How does a small protein hold on to a surface that is greasy in the middle and charged at the edges? That is the problem posed here by a member of the ribosomal protein L7Ae/L30e/S12e/Gadd45 family from Clostridiaceae. The site combines a strand rich in isoleucine and valine, a helix offering leucines and a lysine, and a loose starting tail that carries both charge and grease. The binder is a nanobody, which reaches out with three loops, CDR1, CDR2 and CDR3. Every structure and every outcome below is computed by a prediction model, and none has been tested at the bench, so whether any of these designs truly binds is unknown.

Both chains are numbered sequentially from their first residue. The target reads: MVEKLPSSRIVGAKQTIKAIKASKVEVVYIAENADQKVIKPIVDCCKEQGVEVITIPTMQKLGLLCNIDVGAATACIIKE
The starting nanobody reads: EVQLVESGGGLVQAGGSLRLSCAASGFISDVSITYWYRQAPGKEREWVAAITRGGSTRYADSVKGRFTISRDNSKNTVYLQMNSLKPEDTAVYYCNVEQFGPYGKPDSYWGQGTQVTVSS

Predicted complex (target, then binder):
Amino acid sequence: MVEKLPSSRIVGAKQTIKAIKASKVEVVYIAENADQKVIKPIVDCCKEQGVEVITIPTMQKLGLLCNIDVGAATACIIKE
Amino acid sequence: EVQLVESGGGLVQAGGSLRLSCAASGFISDVSITYWYRQAPGKEREWVAAITRGGSTRYADSVKGRFTISRDNSKNTVYLQMNSLKPEDTAVYYCNVEQFGPYGKPDSYWGQGTQVTVSS
Repeated sequence: MVEKLPSSRIVGAKQTIKAIKASKVEVVYIAENADQKVIKPIVDCCKEQGVEVITIPTMQKLGLLCNIDVGAATACIIKE
Repeated sequence: EVQLVESGGGLVQAGGSLRLSCAASGFISDVSITYWYRQAPGKEREWVAAITRGGSTRYADSVKGRFTISRDNSKNTVYLQMNSLKPEDTAVYYCNVEQFGPYGKPDSYWGQGTQVTVSS
């Protein structure tokens, strides 16, 4: 089984938070160097919902892991 | 504990080819990036190429079109195919794995390096 970071489709903090609250998310990734106004609500929501958070040092690295040409502030893996 | 072993280095004429291997032992996270770096005598180590577990790749400008990074997950091995080699490519080549986990700093592992020498 080949696994890759399957979800780079969550756009904006509201979409990510909505997915978390709907219990659709297995794990959330955030970029440490992203705007804190963007990632703080996501982290707070993860704490409330018991969702695992993995921190990536830069938006550039998270973008690479998501197989996109630009940086990413956050991404998540959806439950099967 | 992850251990990385590079192999495939050697002496080659300019214009020739070599394929380097980086074999990993131990657990490598699905969320990881494997890099090739090189260091020529008297110079700072420089980044050459990167590949994710999912196959996304990036290359330094100096090697684009000549080098190809690839992976075989069944063998837990990353390759660097080096074509059209130049004397300027002479260096010790290092494999580096960076992997990410929950609420922590990334783990980083380095191999011992393999010598590549390109004669004119």

In the starting model, CDR3's Phe100 rests against the target's Ile56, Pro57 and Leu65, while Glu98 forms a salt bridge with the target's Lys61. Ile33 in CDR1 covers Lys61, Leu64 and Leu65. Each round makes one or more replacements in the running best, which at first is this design.

Q: The first round joins two CDR2 replacements, Arg53Val/Arg58Lys, to two in CDR3, Phe100Tyr/Gly101Phe. What should two lost arginines and a larger CDR3 do?

A: The quartet outperforms its parent in silico and becomes the running best. Yet the contacts don't explain why. Arg53 only grazed the target's Glu3, and Val53 holds nothing steadily. Arg58 gives up its contact with Leu64 and a hydrogen bond to the backbone of Ile68, leaving Lys58 lightly touching Gln60 and Leu64. Tyr100 keeps all three of Phe100's partners, and Phe101 merely brushes Ile54. With four changes at once, none can claim the credit.

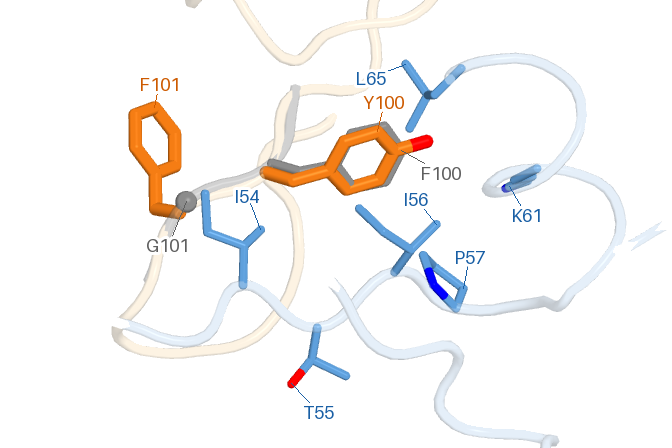
Phe100Tyr and Gly101Phe beside the target's Ile54, Ile56, Pro57 and Leu65, with old side chains gray, new ones orange and target residues blue. Throughout, dashed lines are the polar contacts of just the one model drawn; a bond that most other predictions lack is treated as absent in the text.

Q: Now all three loops change: Tyr35Asn in CDR1, Thr52His in CDR2 and Tyr100Gln/Pro102Phe in CDR3. Can the interface absorb this?

A: It is expected to hurt badly, and the running best stays. The model no longer places the binder with any confidence, so there are no new contacts to read. At stake were Tyr100's hold on Ile56, Pro57 and Leu65, Thr52's on Leu64 and Leu65, Pro102's on Glu52 and Ile54, and a light touch from Tyr35 to Lys61. Polar glutamine is probably a poor match for Tyr100's greasy surroundings, but the round can't separate that from the other changes.

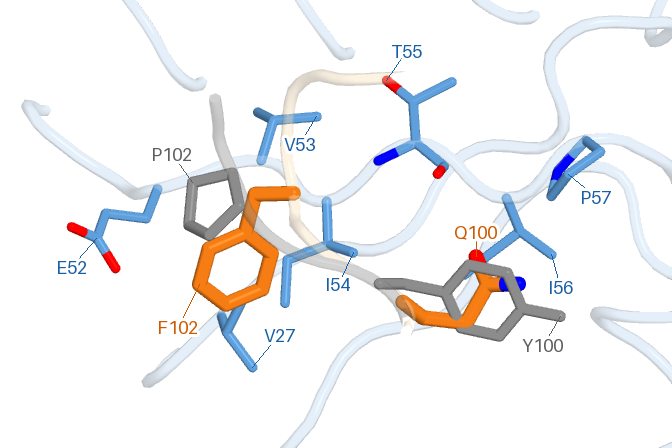
Tyr100Gln and Pro102Phe, laid onto the earlier design's pose, near the target's Glu52, Ile54, Ile56 and Pro57.

Q: A single replacement in CDR1 follows, Ser29Arg, at a position with no steady contact. What might a long, positive side chain add?

A: Arg29 outperforms serine in silico and is carried forward. The visible change is small: the new side chain just reaches the target's Ile54. So slight a contact hardly accounts for the gain, and the cause stays open.

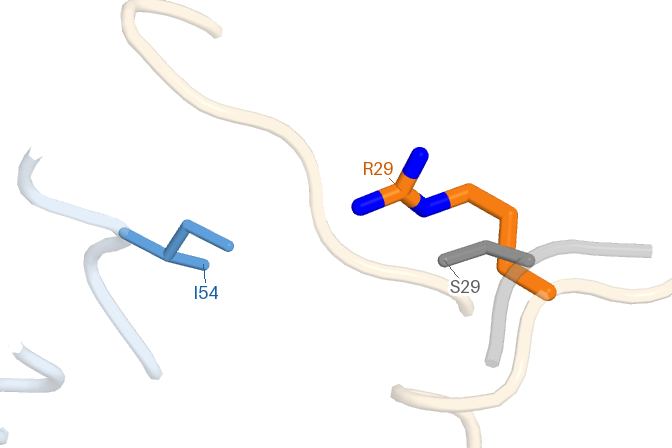
Ser29Arg near the target's Ile54.

Q: Next door, Ile28Asn puts a polar side chain where a greasy one stood. Ile28 has no steady contact with the target at this stage. Does the replacement matter?

A: Very much, by prediction: it underperforms by a wide margin in silico and is dropped. Asn28 touches the target no more than Ile28 did, and the nearby Val31 even gains contact with Leu65. The listed contacts therefore offer no explanation.

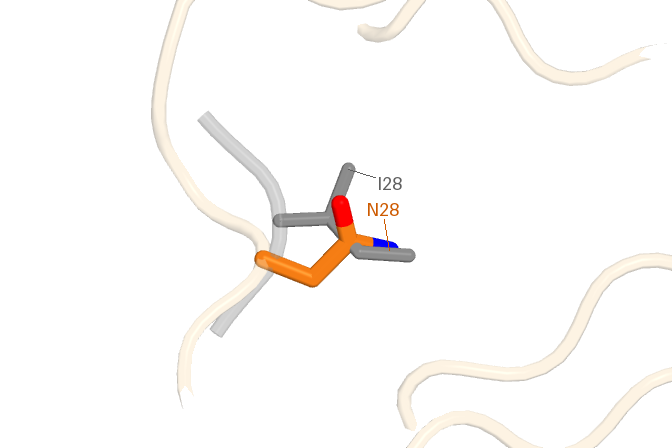
Ile28Asn in CDR1, with no target residue close enough to be drawn.

Q: Gly54Tyr in CDR2 is now combined with Tyr100Gln/Phe101His/Pro102Met in CDR3. How does the running best take it?

A: Poorly: the set is expected to hurt a great deal, and it is set aside. Again the model finds no placement it trusts. Before the change, Tyr100 covered Ile56, Pro57 and Leu65, and Pro102 rested on Glu52 and Ile54, while Gly54 and Phe101 made only light contacts. Swapping an aromatic ring for a polar amide at 100 may well contribute, though three other changes share the blame.

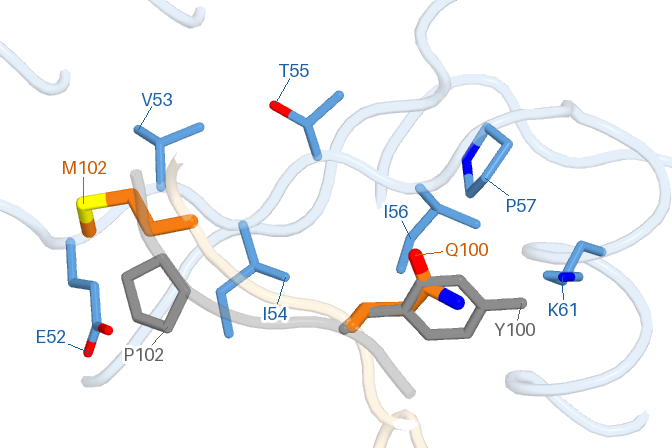
Tyr100Gln and Pro102Met near the target's Glu52, Ile54, Ile56, Pro57 and Lys61.

Q: Asp30Ser acts alone in CDR1. Asp30 lies against Glu3 in the target's tail. What happens when its charge goes?

A: The design far outperforms its predecessor in silico, and Ser30 joins the running best. Its backbone now hydrogen-bonds to Glu3, a further hydrogen bond reaches the same residue, and Ser30 also touches Leu5. Nearby, Gly26 and Ile28 form backbone-to-backbone hydrogen bonds with Met1, and Ile28 settles against Val2. A likely reason is charge: aspartate and glutamate are both negative and repel each other, whereas serine is neutral.

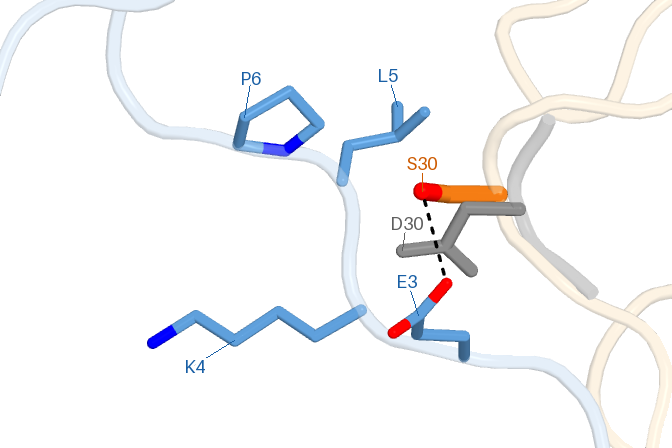
Asp30Ser facing the target's Glu3, Lys4, Leu5 and Pro6.

Q: Two CDR2 replacements, Val53Gly/Gly54Tyr, meet two in CDR3, Glu98Asp/Tyr103Arg. Val53 now leans on the target's Val2 and Leu5, and Glu98 still pairs with Lys61. Is that arrangement easy to alter?

A: Not in this combination, which underperforms severely in silico and leaves the running best in place. The predicted pose is lost. Glycine has no side chain with which to cover Val2 and Leu5, and aspartate, though still negative, is shorter than glutamate. Either might matter; the round can't say which, nor clear the changes at 54 and 103, where contacts were faint.

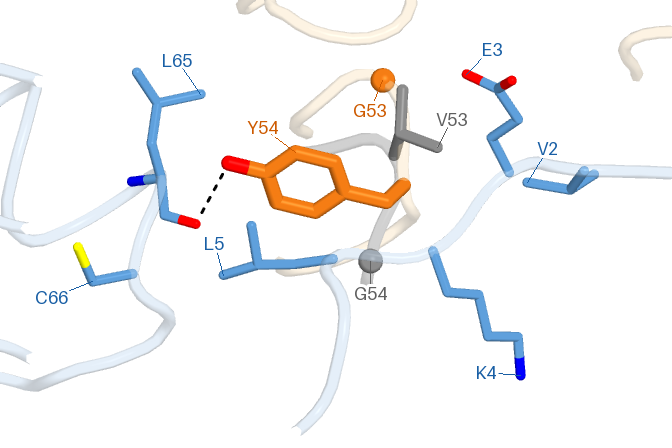
Val53Gly and Gly54Tyr near the target's Val2, Glu3, Lys4 and Leu5.

Q: This round spreads out: Ile33Gln in CDR1, Val53Ile/Thr57Ser in CDR2 and Tyr100Gln in CDR3. Two are mild and two turn polar. What follows?

A: The four together are expected to hurt heavily, and they go no further. No dependable pose survives. Ile33 had covered Lys61, Leu64 and Leu65, and Tyr100 had covered Ile56, Pro57 and Leu65. Placing polar glutamines against those greasy surfaces is the plausible trouble, but it remains an inference from a mixed set.

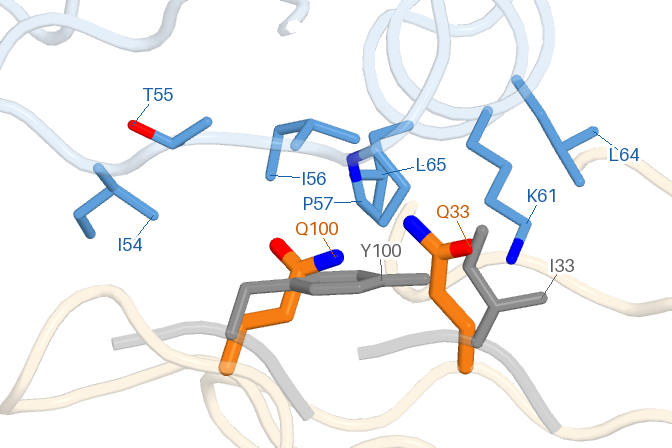
Ile33Gln and Tyr100Gln, laid onto the earlier design's pose, near the target's Ile56, Pro57, Lys61, Leu64 and Leu65.

Q: Tyr35Ile stands alone, at a CDR1 position that only grazes the target. Is a greasy side chain as good as an aromatic one here?

A: By prediction it isn't: isoleucine underperforms tyrosine in silico, plainly though not drastically, and Tyr35 stays. The light touch on Lys61 disappears. Perhaps the larger tyrosine simply reaches what isoleucine can't, although so faint a contact leaves room for doubt.

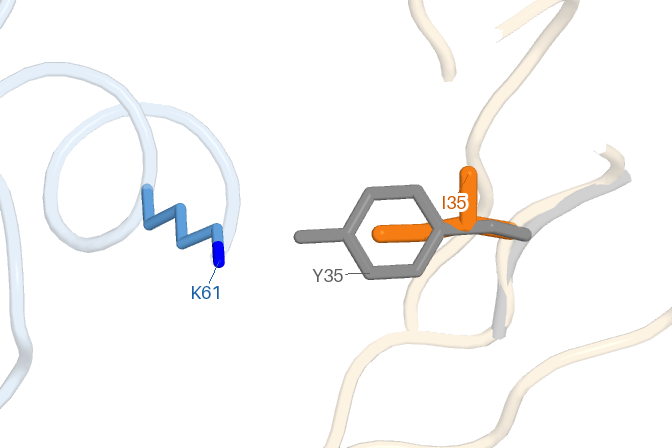
Tyr35Ile near the target's Lys61.

Q: Ile28Thr/Ser32Tyr in CDR1, Val53Arg in CDR2 and Tyr100Phe in CDR3 arrive together. Where would you look first?

A: Look at the target's tail. The combination is expected to hurt severely and is rejected, even though the model still gives it a pose. Thr28 loses the backbone hydrogen bonds to Met1 and Glu3 and the contact with Val2; Gly26 loses its bond to Met1, and Phe27 lets go of Met1 and Glu3. Arg53 only skims Glu3 and Lys4, where Val53 had held Val2 and Leu5. Phe100 keeps Ile56 and Pro57 but not Leu65. Tyr32 touches Leu65 as lightly as Ser32 did, and Val31 gains contact with it. The lost grip on the tail fits the result, but its trigger can't be singled out.

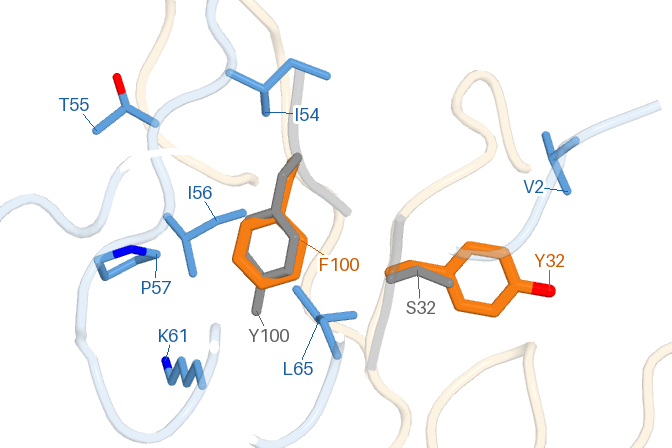
Ser32Tyr and Tyr100Phe near the target's Ile54, Ile56, Pro57 and Leu65.

Q: Ser30Asp restores the original CDR1 residue, alongside Val53Arg/Thr57Ala in CDR2 and Phe101Gly in CDR3. Could Arg53 make up for the returning negative charge?

A: Evidently not in the model, where the set falls far short of the running best and is discarded. Arg53 does settle against Glu3, its opposite in charge. Asp30, however, has only Val2, without Ser30's hydrogen bonds to Glu3 or its contact with Leu5, and Gly26 and Phe27 again lose the tail. Ala57 and Gly101 still make only light contacts. Repulsion between Asp30 and Glu3 would fit, as it did when Asp30 was first replaced, but three other changes came along.

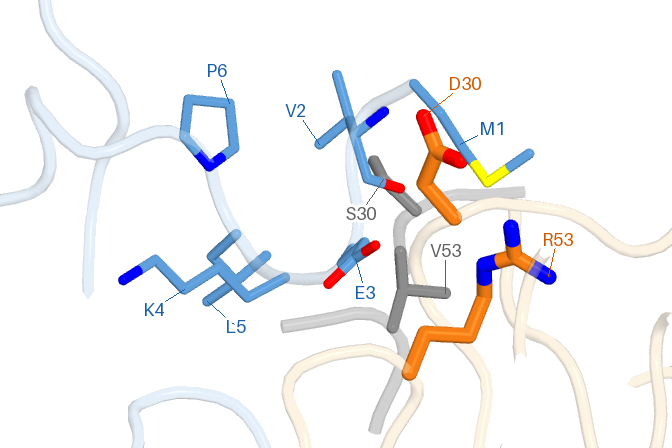
Ser30Asp and Val53Arg near the target's Met1, Val2, Glu3 and Leu5.

Q: Tyr100Arg now tests the centre of CDR3 by itself. Can a long, charged side chain take the place of a ring?

A: It is expected to hurt greatly, so Tyr100 remains. The binder loses its confident placement, and with it the contacts to Ile56, Pro57 and Leu65. A positive charge probably sits badly against so greasy a surface, and this time no other replacement shares the blame.

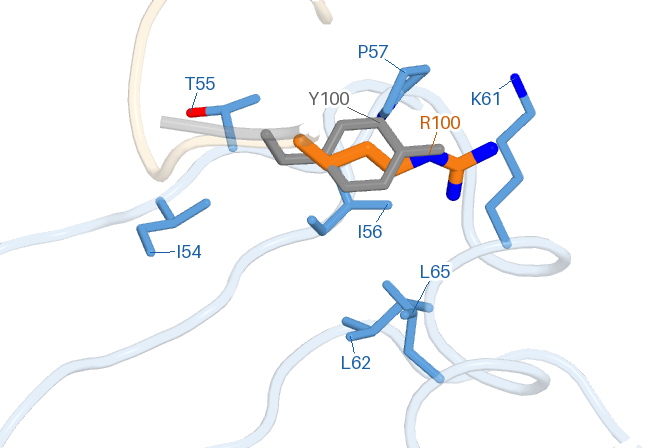
Tyr100Arg, laid onto the earlier design's pose, near the target's Ile56, Pro57, Lys61 and Leu65.

Q: One step along CDR3, Phe101Leu trades a ring for a smaller greasy side chain. Does this position need the ring?

A: Apparently not: the two perform about equally in silico, and the running best keeps Phe101. Both residues lightly touch Ile54 and Thr55. Since both are greasy, it makes sense that the model treats them alike.

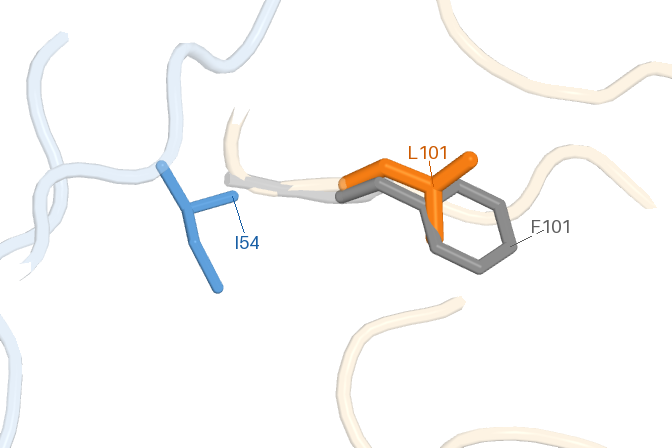
Phe101Leu near the target's Ile54.

Q: In CDR2, Ser56 hydrogen-bonds to Leu64's backbone and to Asn67, and touches both residues. What does Ser56Asp do?

A: Aspartate underperforms in silico by a plain margin, and serine stays. Asp56 keeps its hydrogen bond and contact with Asn67 but loses both links to Leu64. The added negative charge may be what suits this spot poorly.

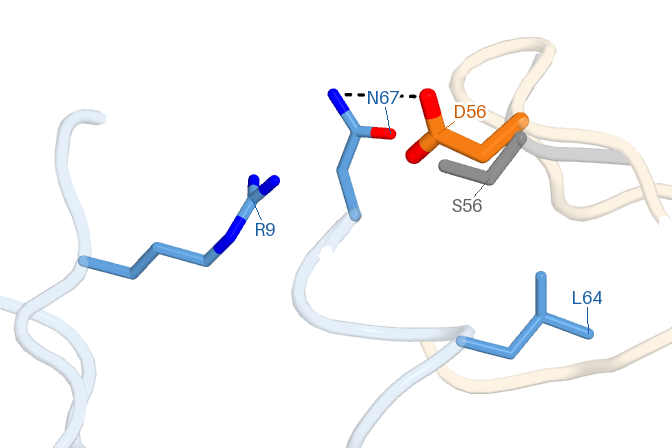
Ser56Asp near the target's Arg9, Leu64 and Asn67.

Q: Gly26Ser/Ile28Asn in CDR1 are paired with Tyr100Val/Phe101Asp in CDR3. Which end of the interface matters more?

A: The round can't tell us, because both change at once. It is expected to hurt severely and is abandoned, with no trustworthy pose left. Gly26 and Ile28 had bonded to the tail's backbone, Ile28 had also covered Val2, and Tyr100 had held its usual three partners, while Phe101 made light contacts. Polar Asn28 is a doubtful partner for Val2, but that is only one candidate cause.

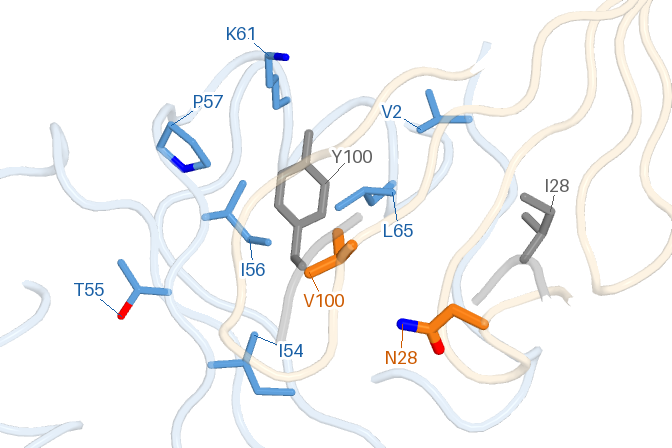
Ile28Asn and Tyr100Val near the target's Val2, Ile56, Pro57 and Leu65.

Q: Tyr100Val is now taken alone. Valine is greasy, as the surface is. Is that enough?

A: No, according to the model: valine falls far behind tyrosine in silico and isn't kept. Confidence in the pose goes, along with the contacts to Ile56, Pro57 and Leu65. Valine is small and has no ring, so size or aromatic character, and not greasiness alone, probably counts here.

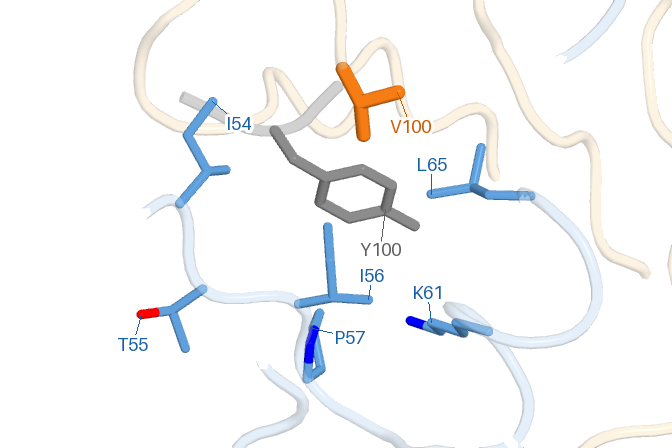
Tyr100Val near the target's Ile56, Pro57, Lys61 and Leu65.

Q: Ser56Ala removes the hydroxyl that bonds to Leu64's backbone and Asn67. How much are those bonds worth?

A: Little, it seems, for alanine matches serine in silico, and the running best is unchanged. Ala56 still touches Asn67, though both hydrogen bonds and the contact with Leu64 are gone. This also sharpens the aspartate result: losing the links to Leu64 is unlikely to explain that drop by itself, which leaves charge or size as better suspects.

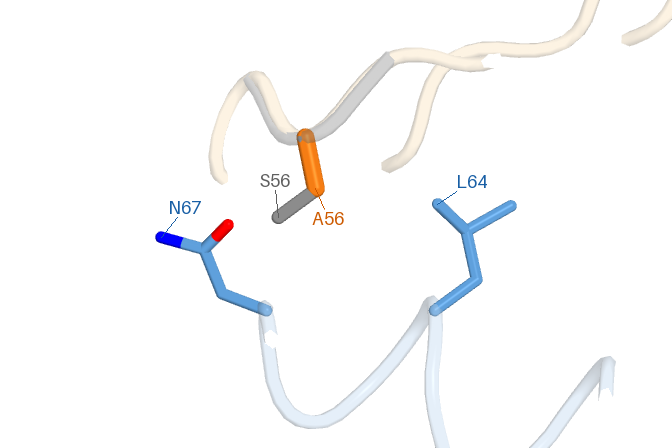
Ser56Ala near the target's Leu64 and Asn67.

Q: Arg29His returns to a CDR1 position already altered once. Arg29 now lightly touches Glu3 and Ile54. Will another nitrogen-bearing side chain do?

A: It is expected to hurt badly, and Arg29 stays. His29 still grazes Glu3 but no longer reaches Ile54, and neighbouring Ser30 loses Leu5. Arginine is longer and more reliably positive than histidine, which may suit a spot beside Glu3, though such light contacts explain a large drop only in part.

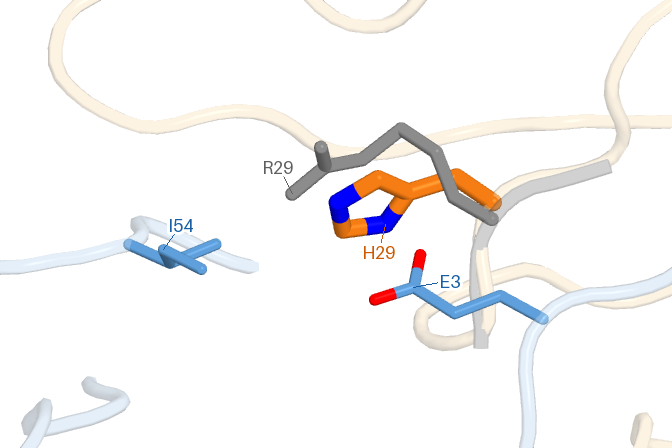
Arg29His near the target's Glu3 and Ile54.

The overall best is therefore the design that gained Ser30, and it is predicted to be far better than the start. It carries Ser29Arg/Asp30Ser/Arg53Val/Arg58Lys/Phe100Tyr/Gly101Phe, and reads: EVQLVESGGGLVQAGGSLRLSCAASGFIRSVSITYWYRQAPGKEREWVAAITVGGSTKYADSVKGRFTISRDNSKNTVYLQMNSLKPEDTAVYYCNVEQYFPYGKPDSYWGQGTQVTVSS

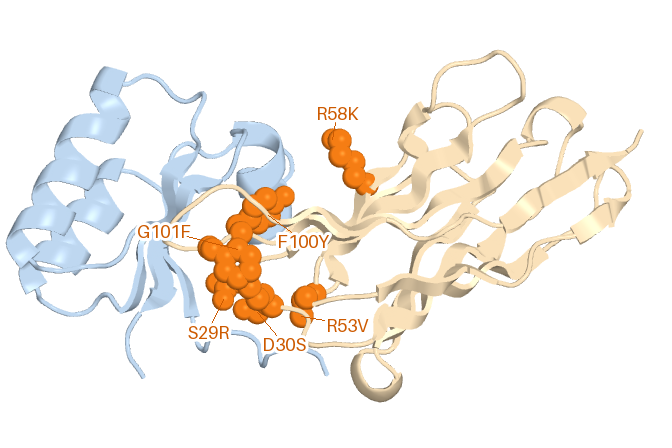
The whole final complex, target pale blue and binder pale orange, with the side chains that differ from the start as orange spheres.

What, then, does this target want from a binder? Above all, the predictions favor a large aromatic side chain at 100, set against Ile56, Pro57 and Leu65. Arginine and valine each fail there alone, and glutamine fails in every combination tried; phenylalanine served in the start, but its one return came in a losing mixture. The target's tail wants a close, neutral partner: serine at 30 in place of aspartate, which faces Glu3. Position 28 favors isoleucine, since asparagine alone is costly even when no contact shows why, and position 29 favors arginine over serine or histidine.

Around this core the demands vary. Position 35 prefers tyrosine to isoleucine. Position 56 accepts serine or alanine but not aspartate, and 101 accepts phenylalanine or leucine. Greasy residues at 33 and 53, and Glu98 opposite Lys61, look sensible from their contacts, but they were changed only in company, so their worth is less certain. The predictions advise against putting polar or charged side chains on the greasy centre, or negative charge beside Glu3.